# Designing a minibinder for a bacterial DUF86 domain-containing protein

Target, a DUF86 domain-containing protein: MRKEDRERLIRLLDYLKSEVDDYPTFLNLDWEIYQKDKEKRRNVERWIENIVMSSIDIAKILLASENRPIPESYKEILYHVGLIGDFGEEFGKKLSRWASLRNIVAPEYLDTRWKSIKGFIKESEPVYRQLIEGVKKIISAL

Starting binder: RRRVYKSPEFRRVQEEYKRAYRRGDKAAMERLNARARAILEAAGVEASDSDIQEKLLLALLDN

The two are predicted to dock like this:
Amino acid sequence: MRKEDRERLIRLLDYLKSEVDDYPTFLNLDWEIYQKDKEKRRNVERWIENIVMSSIDIAKILLASENRPIPESYKEILYHVGLIGDFGEEFGKKLSRWASLRNIVAPEYLDTRWKSIKGFIKESEPVYRQLIEGVKKIISAL
Amino acid sequence: RRRVYKSPEFRRVQEEYKRAYRRGDKAAMERLNARARAILEAAGVEASDSDIQEKLLLALLDN
């Protein structure tokens, strides 16, 4: 792994950890608040975007460092993290689950969007903490 | 040689660097880079600016 790529990983991990530490901010968010409170809706959407985009950037560096092709879709990029280190295919499936939350949705689909966001808030924290620890292990082995 | 990176003095610089990094204090980060170089030089360790930066950035992973 190039030194510049290792520095980028360290900075991305610090950023991702900072965002992941904010799960308590969103634990009490519910449909009524999400539907009616534009500021809270934008905040949770931005927070999810920050997490998902930084995980994609991390995944790209990991794949490139092993001379692997970078797929064109975010979902496939995240899924292929399962080929790196000790992560495994099952982790790749879990990590790729929320790739579509990066996309903007029209207002008439907020209820469907909310179901995905609720799933993210409830289920995703262990997945992103596992990503952080797995990448720290990779960096430490160099 | 490599024991200097585990010394209490170097670890204190790393911890200060982590805090400066997270508040965006570039002037403090530059001063802490210079302190890290001085510690390494006193221990007889040669390191490039890039190597020193990486050692300080590793503090971000400790939490």

All structures and effects on binding described here come from computational prediction, not laboratory measurement.

## Variant 1

What do the swaps Y21R+L57Y+L61Y+N63E do to the starting binder?

They are predicted to weaken binding greatly, so the starting design remains the running best. Originally, binder Y21 in helix 2 hydrogen-bonds to target R11, while binder L57 and L61 in helix 4 pack around target I10. Bulkier tyrosines may fit poorly there, but the variant cannot be placed reliably and no swap is isolated.

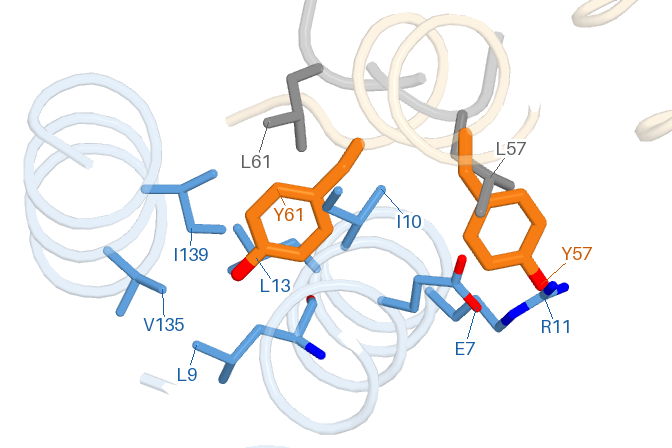
L61Y and L57Y overlaid on the earlier pose near target E7, I10, L13 and I139, with old side chains gray, new ones orange and target residues blue. The close-ups each come from a single predicted structure, whose polar contacts are dashed; the text goes by what most predictions agree on, which may be fewer bonds.

## Variant 2

How does E54I, in the binder's helix 4, fare?

It is expected to enhance affinity and is carried forward. The glutamate forms salt bridges with target K3 and R6, whereas isoleucine packs against both. Their long hydrocarbon stems may suit a nonpolar neighbor of this size.

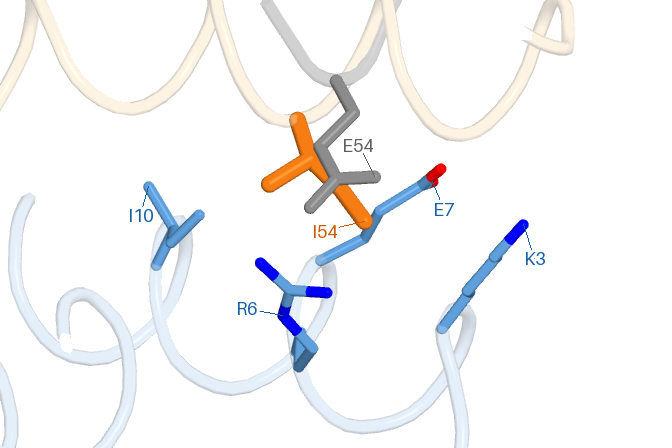
E54I beside target K3, R6, E7 and I10.

## Variant 3

What follows from D51Y, one turn earlier in that helix?

Binding is predicted to weaken, and the swap is dropped. Binder D51 forms a salt bridge with target K3, which neutral tyrosine cannot replace. That loss is a plausible cause, though the variant's placement is uncertain.

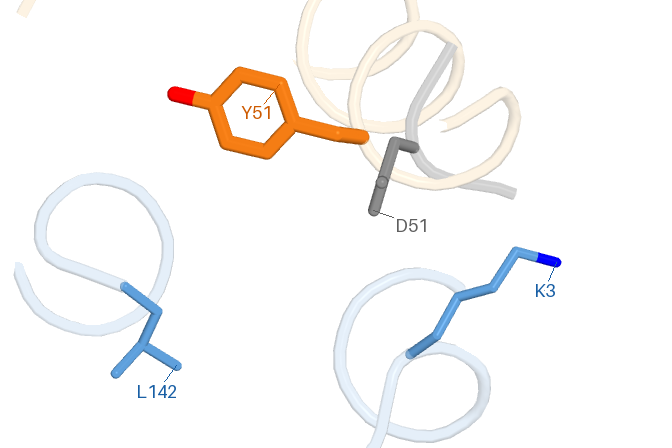
D51Y with target K3 and L142.

## Variant 4

How does the binder respond to R22N+L58F, in helices 2 and 4?

The pair is expected to reduce affinity and is not kept. Binder R22's salt bridge to target D14 disappears, and the shorter asparagine finds no lasting partner. Binder F58 touches target I10, as leucine does, and also D14, but the binder sits differently. Either swap could be responsible.

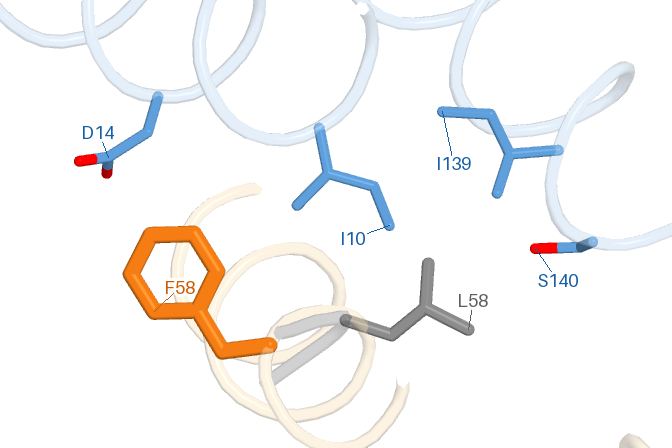
L58F among target I10, D14, I139 and S140.

## Variant 5

What does N63D do at the binder's C-terminus?

Predicted binding is about the same, so the running best stands. Asparagine only grazes target K17, while aspartate forms a salt bridge with it. A charge pair on a flexible tail may be worth little by itself.

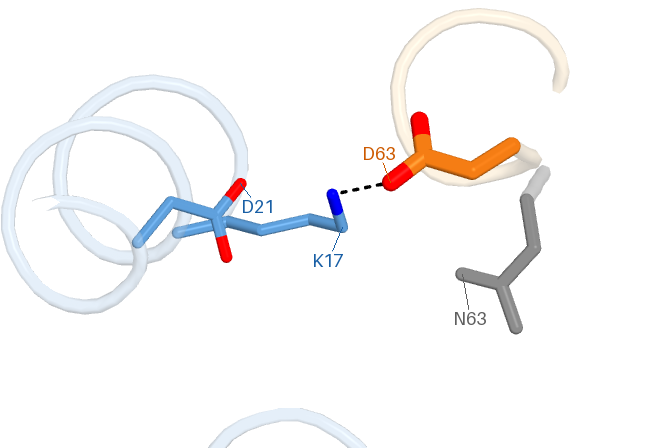
N63D near target K17 and D21.

## Variant 6

What happens with Y21R+S50E+I54F+L61G?

These swaps are predicted to weaken binding sharply and are discarded. In the running best, binder S50 and I54 rest on target K3, and binder L61 lies against target I10, L13, D14 and K136. Glycine removes that leucine's side chain and tends to destabilize helices, but without a trustworthy pose the cause stays open.

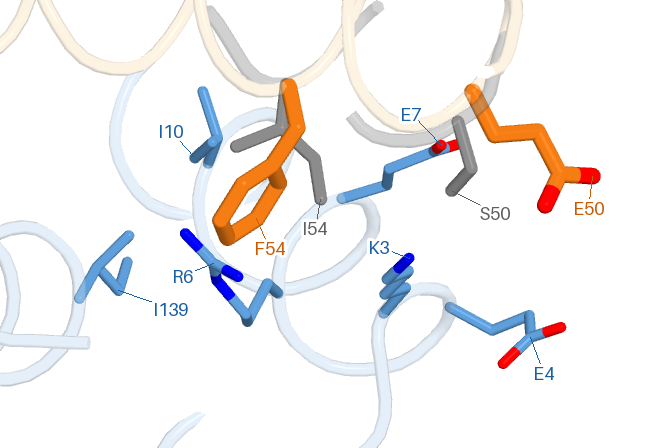
I54F and S50E overlaid on the earlier pose near target K3, E4, R6 and E7.

## Variant 7

How does R22V+S48D compare with the running best?

It is expected to reduce affinity and is set aside. Valine cannot keep binder R22's salt bridge to target D14, and the other swap alters a loop serine that hydrogen-bonds to target K3. Either change might matter, and the new contacts are uncertain.

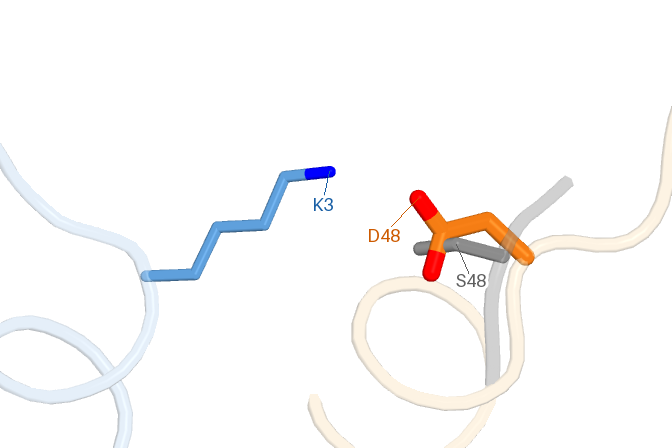
S48D overlaid on the earlier pose beside target K3.

## Variant 8

What comes of L58Y+D62V, in helix 4 and the tail?

Expected affinity hardly moves, and neither swap is kept. Binder position 58 trades packing on target I10 for I139, while position 62 loses a faint contact with target K136. Binder L60 picks up target I10, so gains and losses may cancel.

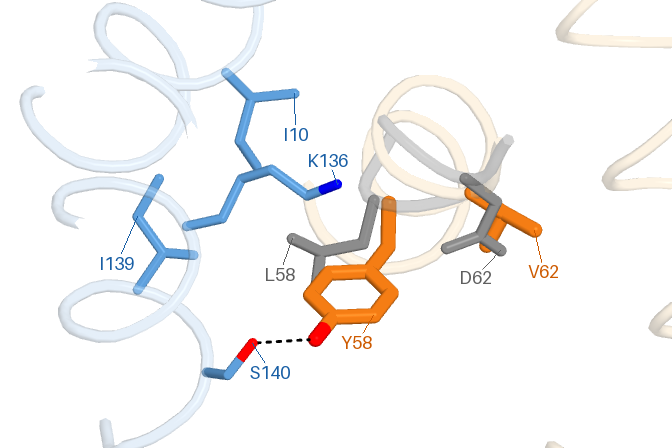
L58Y and D62V with target I10, K136, I139 and S140.

## Variant 9

What is the effect of S48Q, in the loop before helix 4?

Binding is predicted to stay much the same, and serine remains. Its hydrogen bond to target K3 gives way to a glancing contact, suggesting that this bond contributes little.

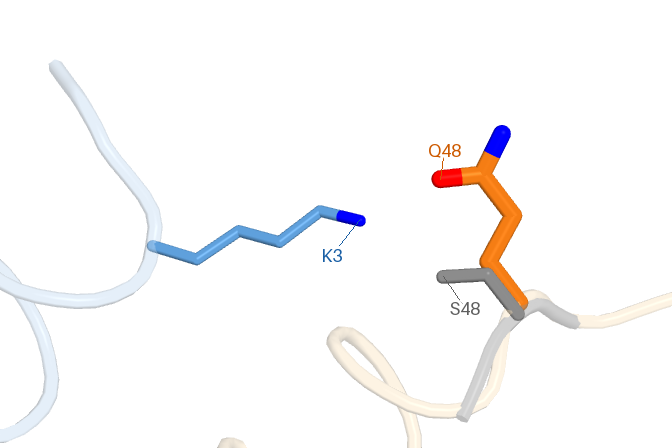
S48Q beside target K3, with the old binder overlaid on the new pose.

## Variant 10

How does N33H+N63D, in helix 3 and the tail, fare?

The pair is predicted to strengthen binding and joins the running best. Binder D63 again forms a salt bridge with target K17, and binder L57 regains packing on target R11. Since N63D alone changes little, N33H appears to contribute, perhaps jointly with it. Contacts do not explain how, as position 33 has no steady target partner before or after.

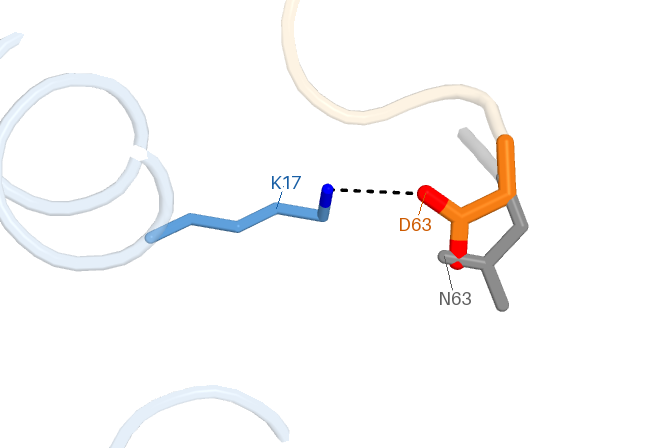
N63D beside target K17.

## Variant 11

What does L60M do near the end of helix 4?

It is expected to reduce affinity greatly, so leucine stays. Both side chains lie against target D14, yet with methionine, binder D51 and I54 lose their contacts with target K3, and binder L57 loses target R11. The longer, unbranched side chain may shift how the whole helix sits.

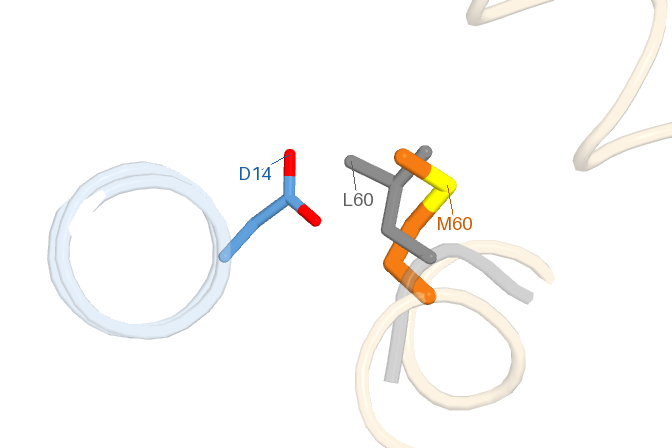
L60M beside target D14.

## Variant 12

What happens with R22H in helix 2?

This swap is predicted to strengthen binding and is carried forward. A hydrogen bond to target D14 replaces the salt bridge. With the earlier asparagine and valine variants, this hints that reaching D14 with a polar group matters more than a full charge, although both of those carry a second swap.

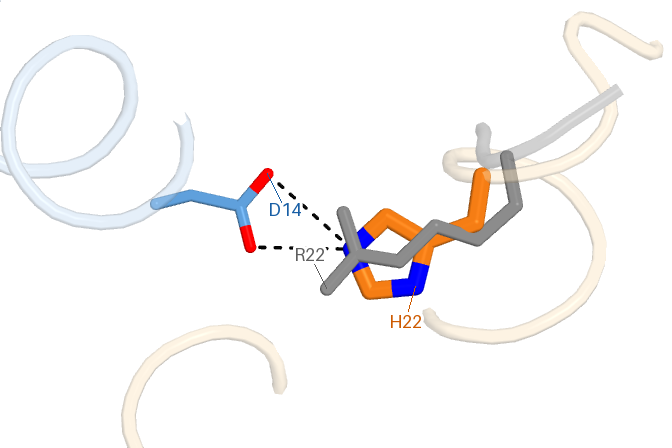
R22H beside target D14.

## Variant 13

How does the binder respond to L40A in helix 3?

Predicted affinity is essentially unchanged, and the running best stands. Neither leucine nor the smaller alanine makes lasting contact with the target, which fits that result.

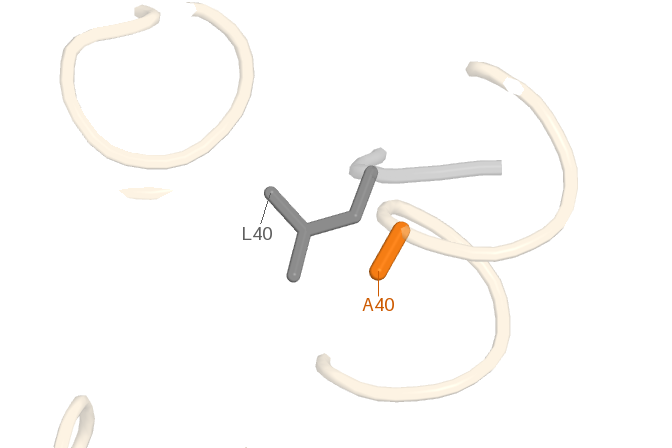
L40A, with no target residue close enough to draw.

## Variant 14

What follows from L58Y+L60Q, both in helix 4?

Binding is predicted to weaken severely, and the pair is dropped. Binder L58 and L60 normally rest on target I10 and D14, respectively, but this variant has no dependable pose. L58Y is tolerated alongside D62V, so suspicion falls on the polar glutamine, without proof.

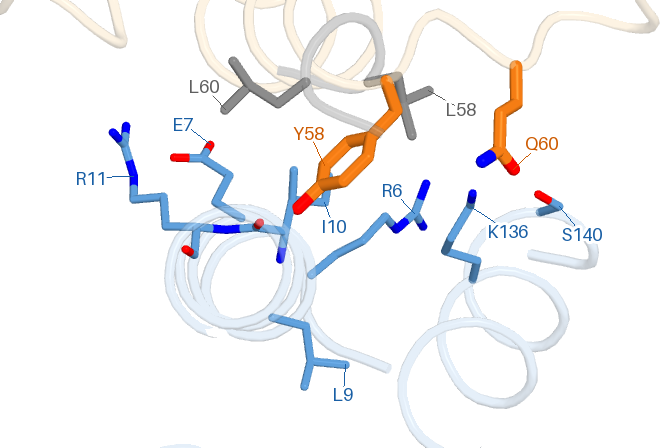
L58Y and L60Q overlaid on the earlier pose near target E7, I10, R11 and K136.

## Variant 15

What does I54V, which removes a single carbon, do?

It is expected to reduce affinity sharply, so isoleucine is retained. Binder I54 spans target K3, R6 and E7, whereas valine reaches only R6. Being nonpolar is apparently not enough here without sufficient reach.

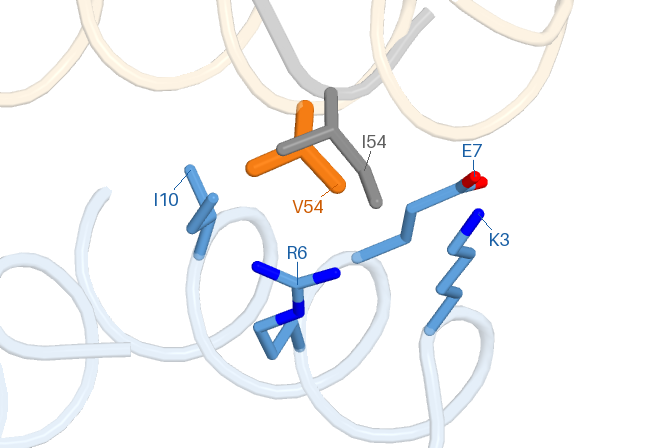
I54V with target K3, R6, E7 and I10.

## Variant 16

How does D51W in helix 4 fare?

The swap is predicted to weaken binding greatly and is discarded. The salt bridge to target K3 is lost, the tryptophan merely brushes target R6, and binder Q53 loses its packing on target E7. As with D51Y, an aromatic ring seems a poor substitute for the charge pair.

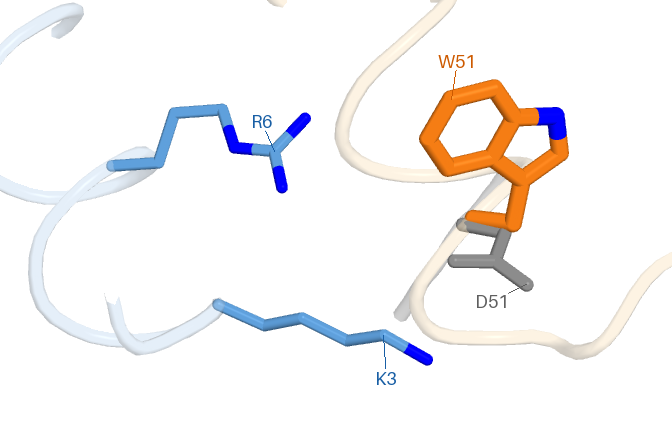
D51W near target K3 and R6.

## Variant 17

What is the effect of Y21R on its own?

It is expected to reduce affinity by a wide margin, and tyrosine stays. Binder Y21 only skims target R11 and D14, and the variant cannot be placed with confidence, so contacts do not explain the size of the loss. Repulsion from target R11 is one possibility. This swap may also account for part of the losses in variants 1 and 6.

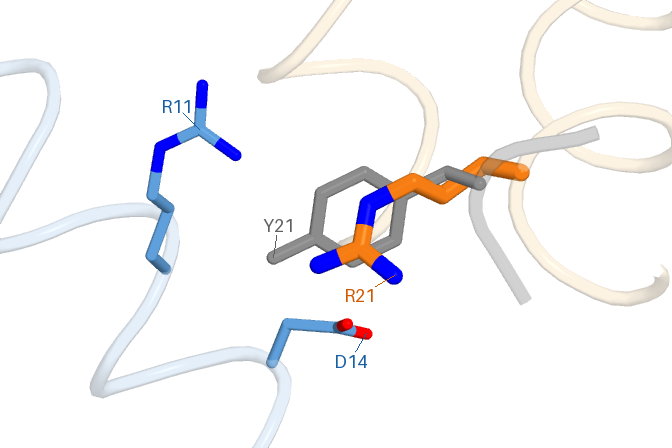
Y21R near target R11 and D14.

## Variant 18

What comes of L57Q+L61W in helix 4?

Together they are predicted to weaken binding drastically, so both leucines remain. Binder L57 covers target E7, I10 and R11, while binder L61 covers target I10, L13 and K136. Glutamine may be too polar for this patch or tryptophan too large, but the new arrangement is unresolved.

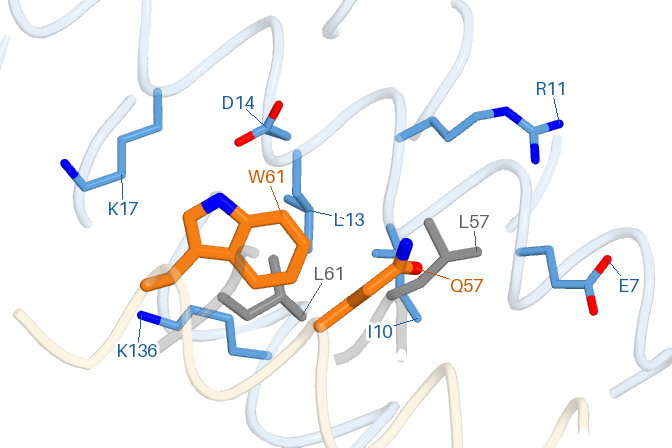
L61W and L57Q among target E7, I10, R11, L13 and K136.

## Variant 19

What happens with E15Q+M29Q+E30K+L40A, in helices 2 and 3?

The set is expected to enhance affinity and becomes part of the running best. None of these positions steadily touches the target before or after, although binder D63 gains a salt bridge with target K136. The effect is presumably indirect, perhaps through overall charge or helix packing, and no single swap can be credited.

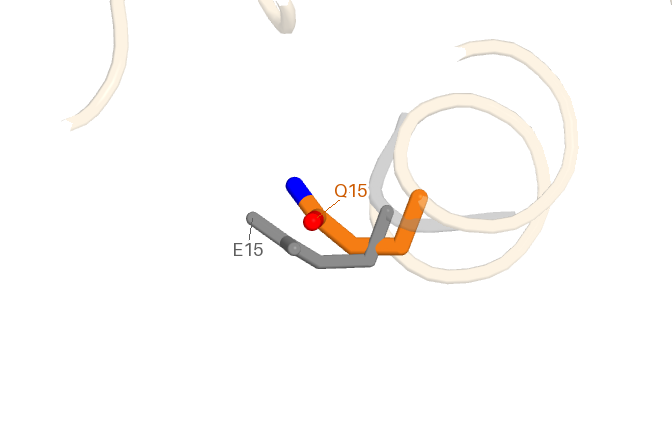
E15Q, with no target residue close enough to draw.

## What this target wants from a binder

The overall best is variant 19, which carries E15Q+R22H+M29Q+E30K+N33H+L40A+E54I+N63D. These swaps are predicted to strengthen binding greatly over the start, with a confidently modelled interface.

Final binder: RRRVYKSPEFRRVQQEYKRAYHRGDKAAQKRLHARARAIAEAAGVEASDSDIQIKLLLALLDD

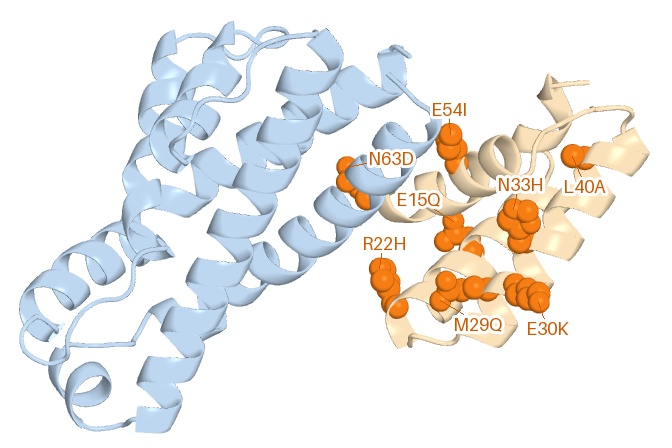
The final complex, with the target pale blue, the binder pale orange and side chains that differ from the start as orange spheres.

The predictions favor a nonpolar face on binder helix 4. Isoleucine at 54 spans target K3, R6 and E7, leucines at 57, 58 and 61 surround target I10, and leucine at 60 rests on target D14. Binder position 58 appears more forgiving than 54 or 60.

Around that face, they favor matched polar partners: binder D51 for target K3, binder H22 for target D14, and binder Y21 against target R11. Binder D63 can pair with a target lysine, though it adds little alone.

The predictions argue against arginine at binder position 21, aromatic rings at 51, valine at 54 and methionine at 60. They also discourage replacing L57 or L61, although that evidence comes only from combined swaps.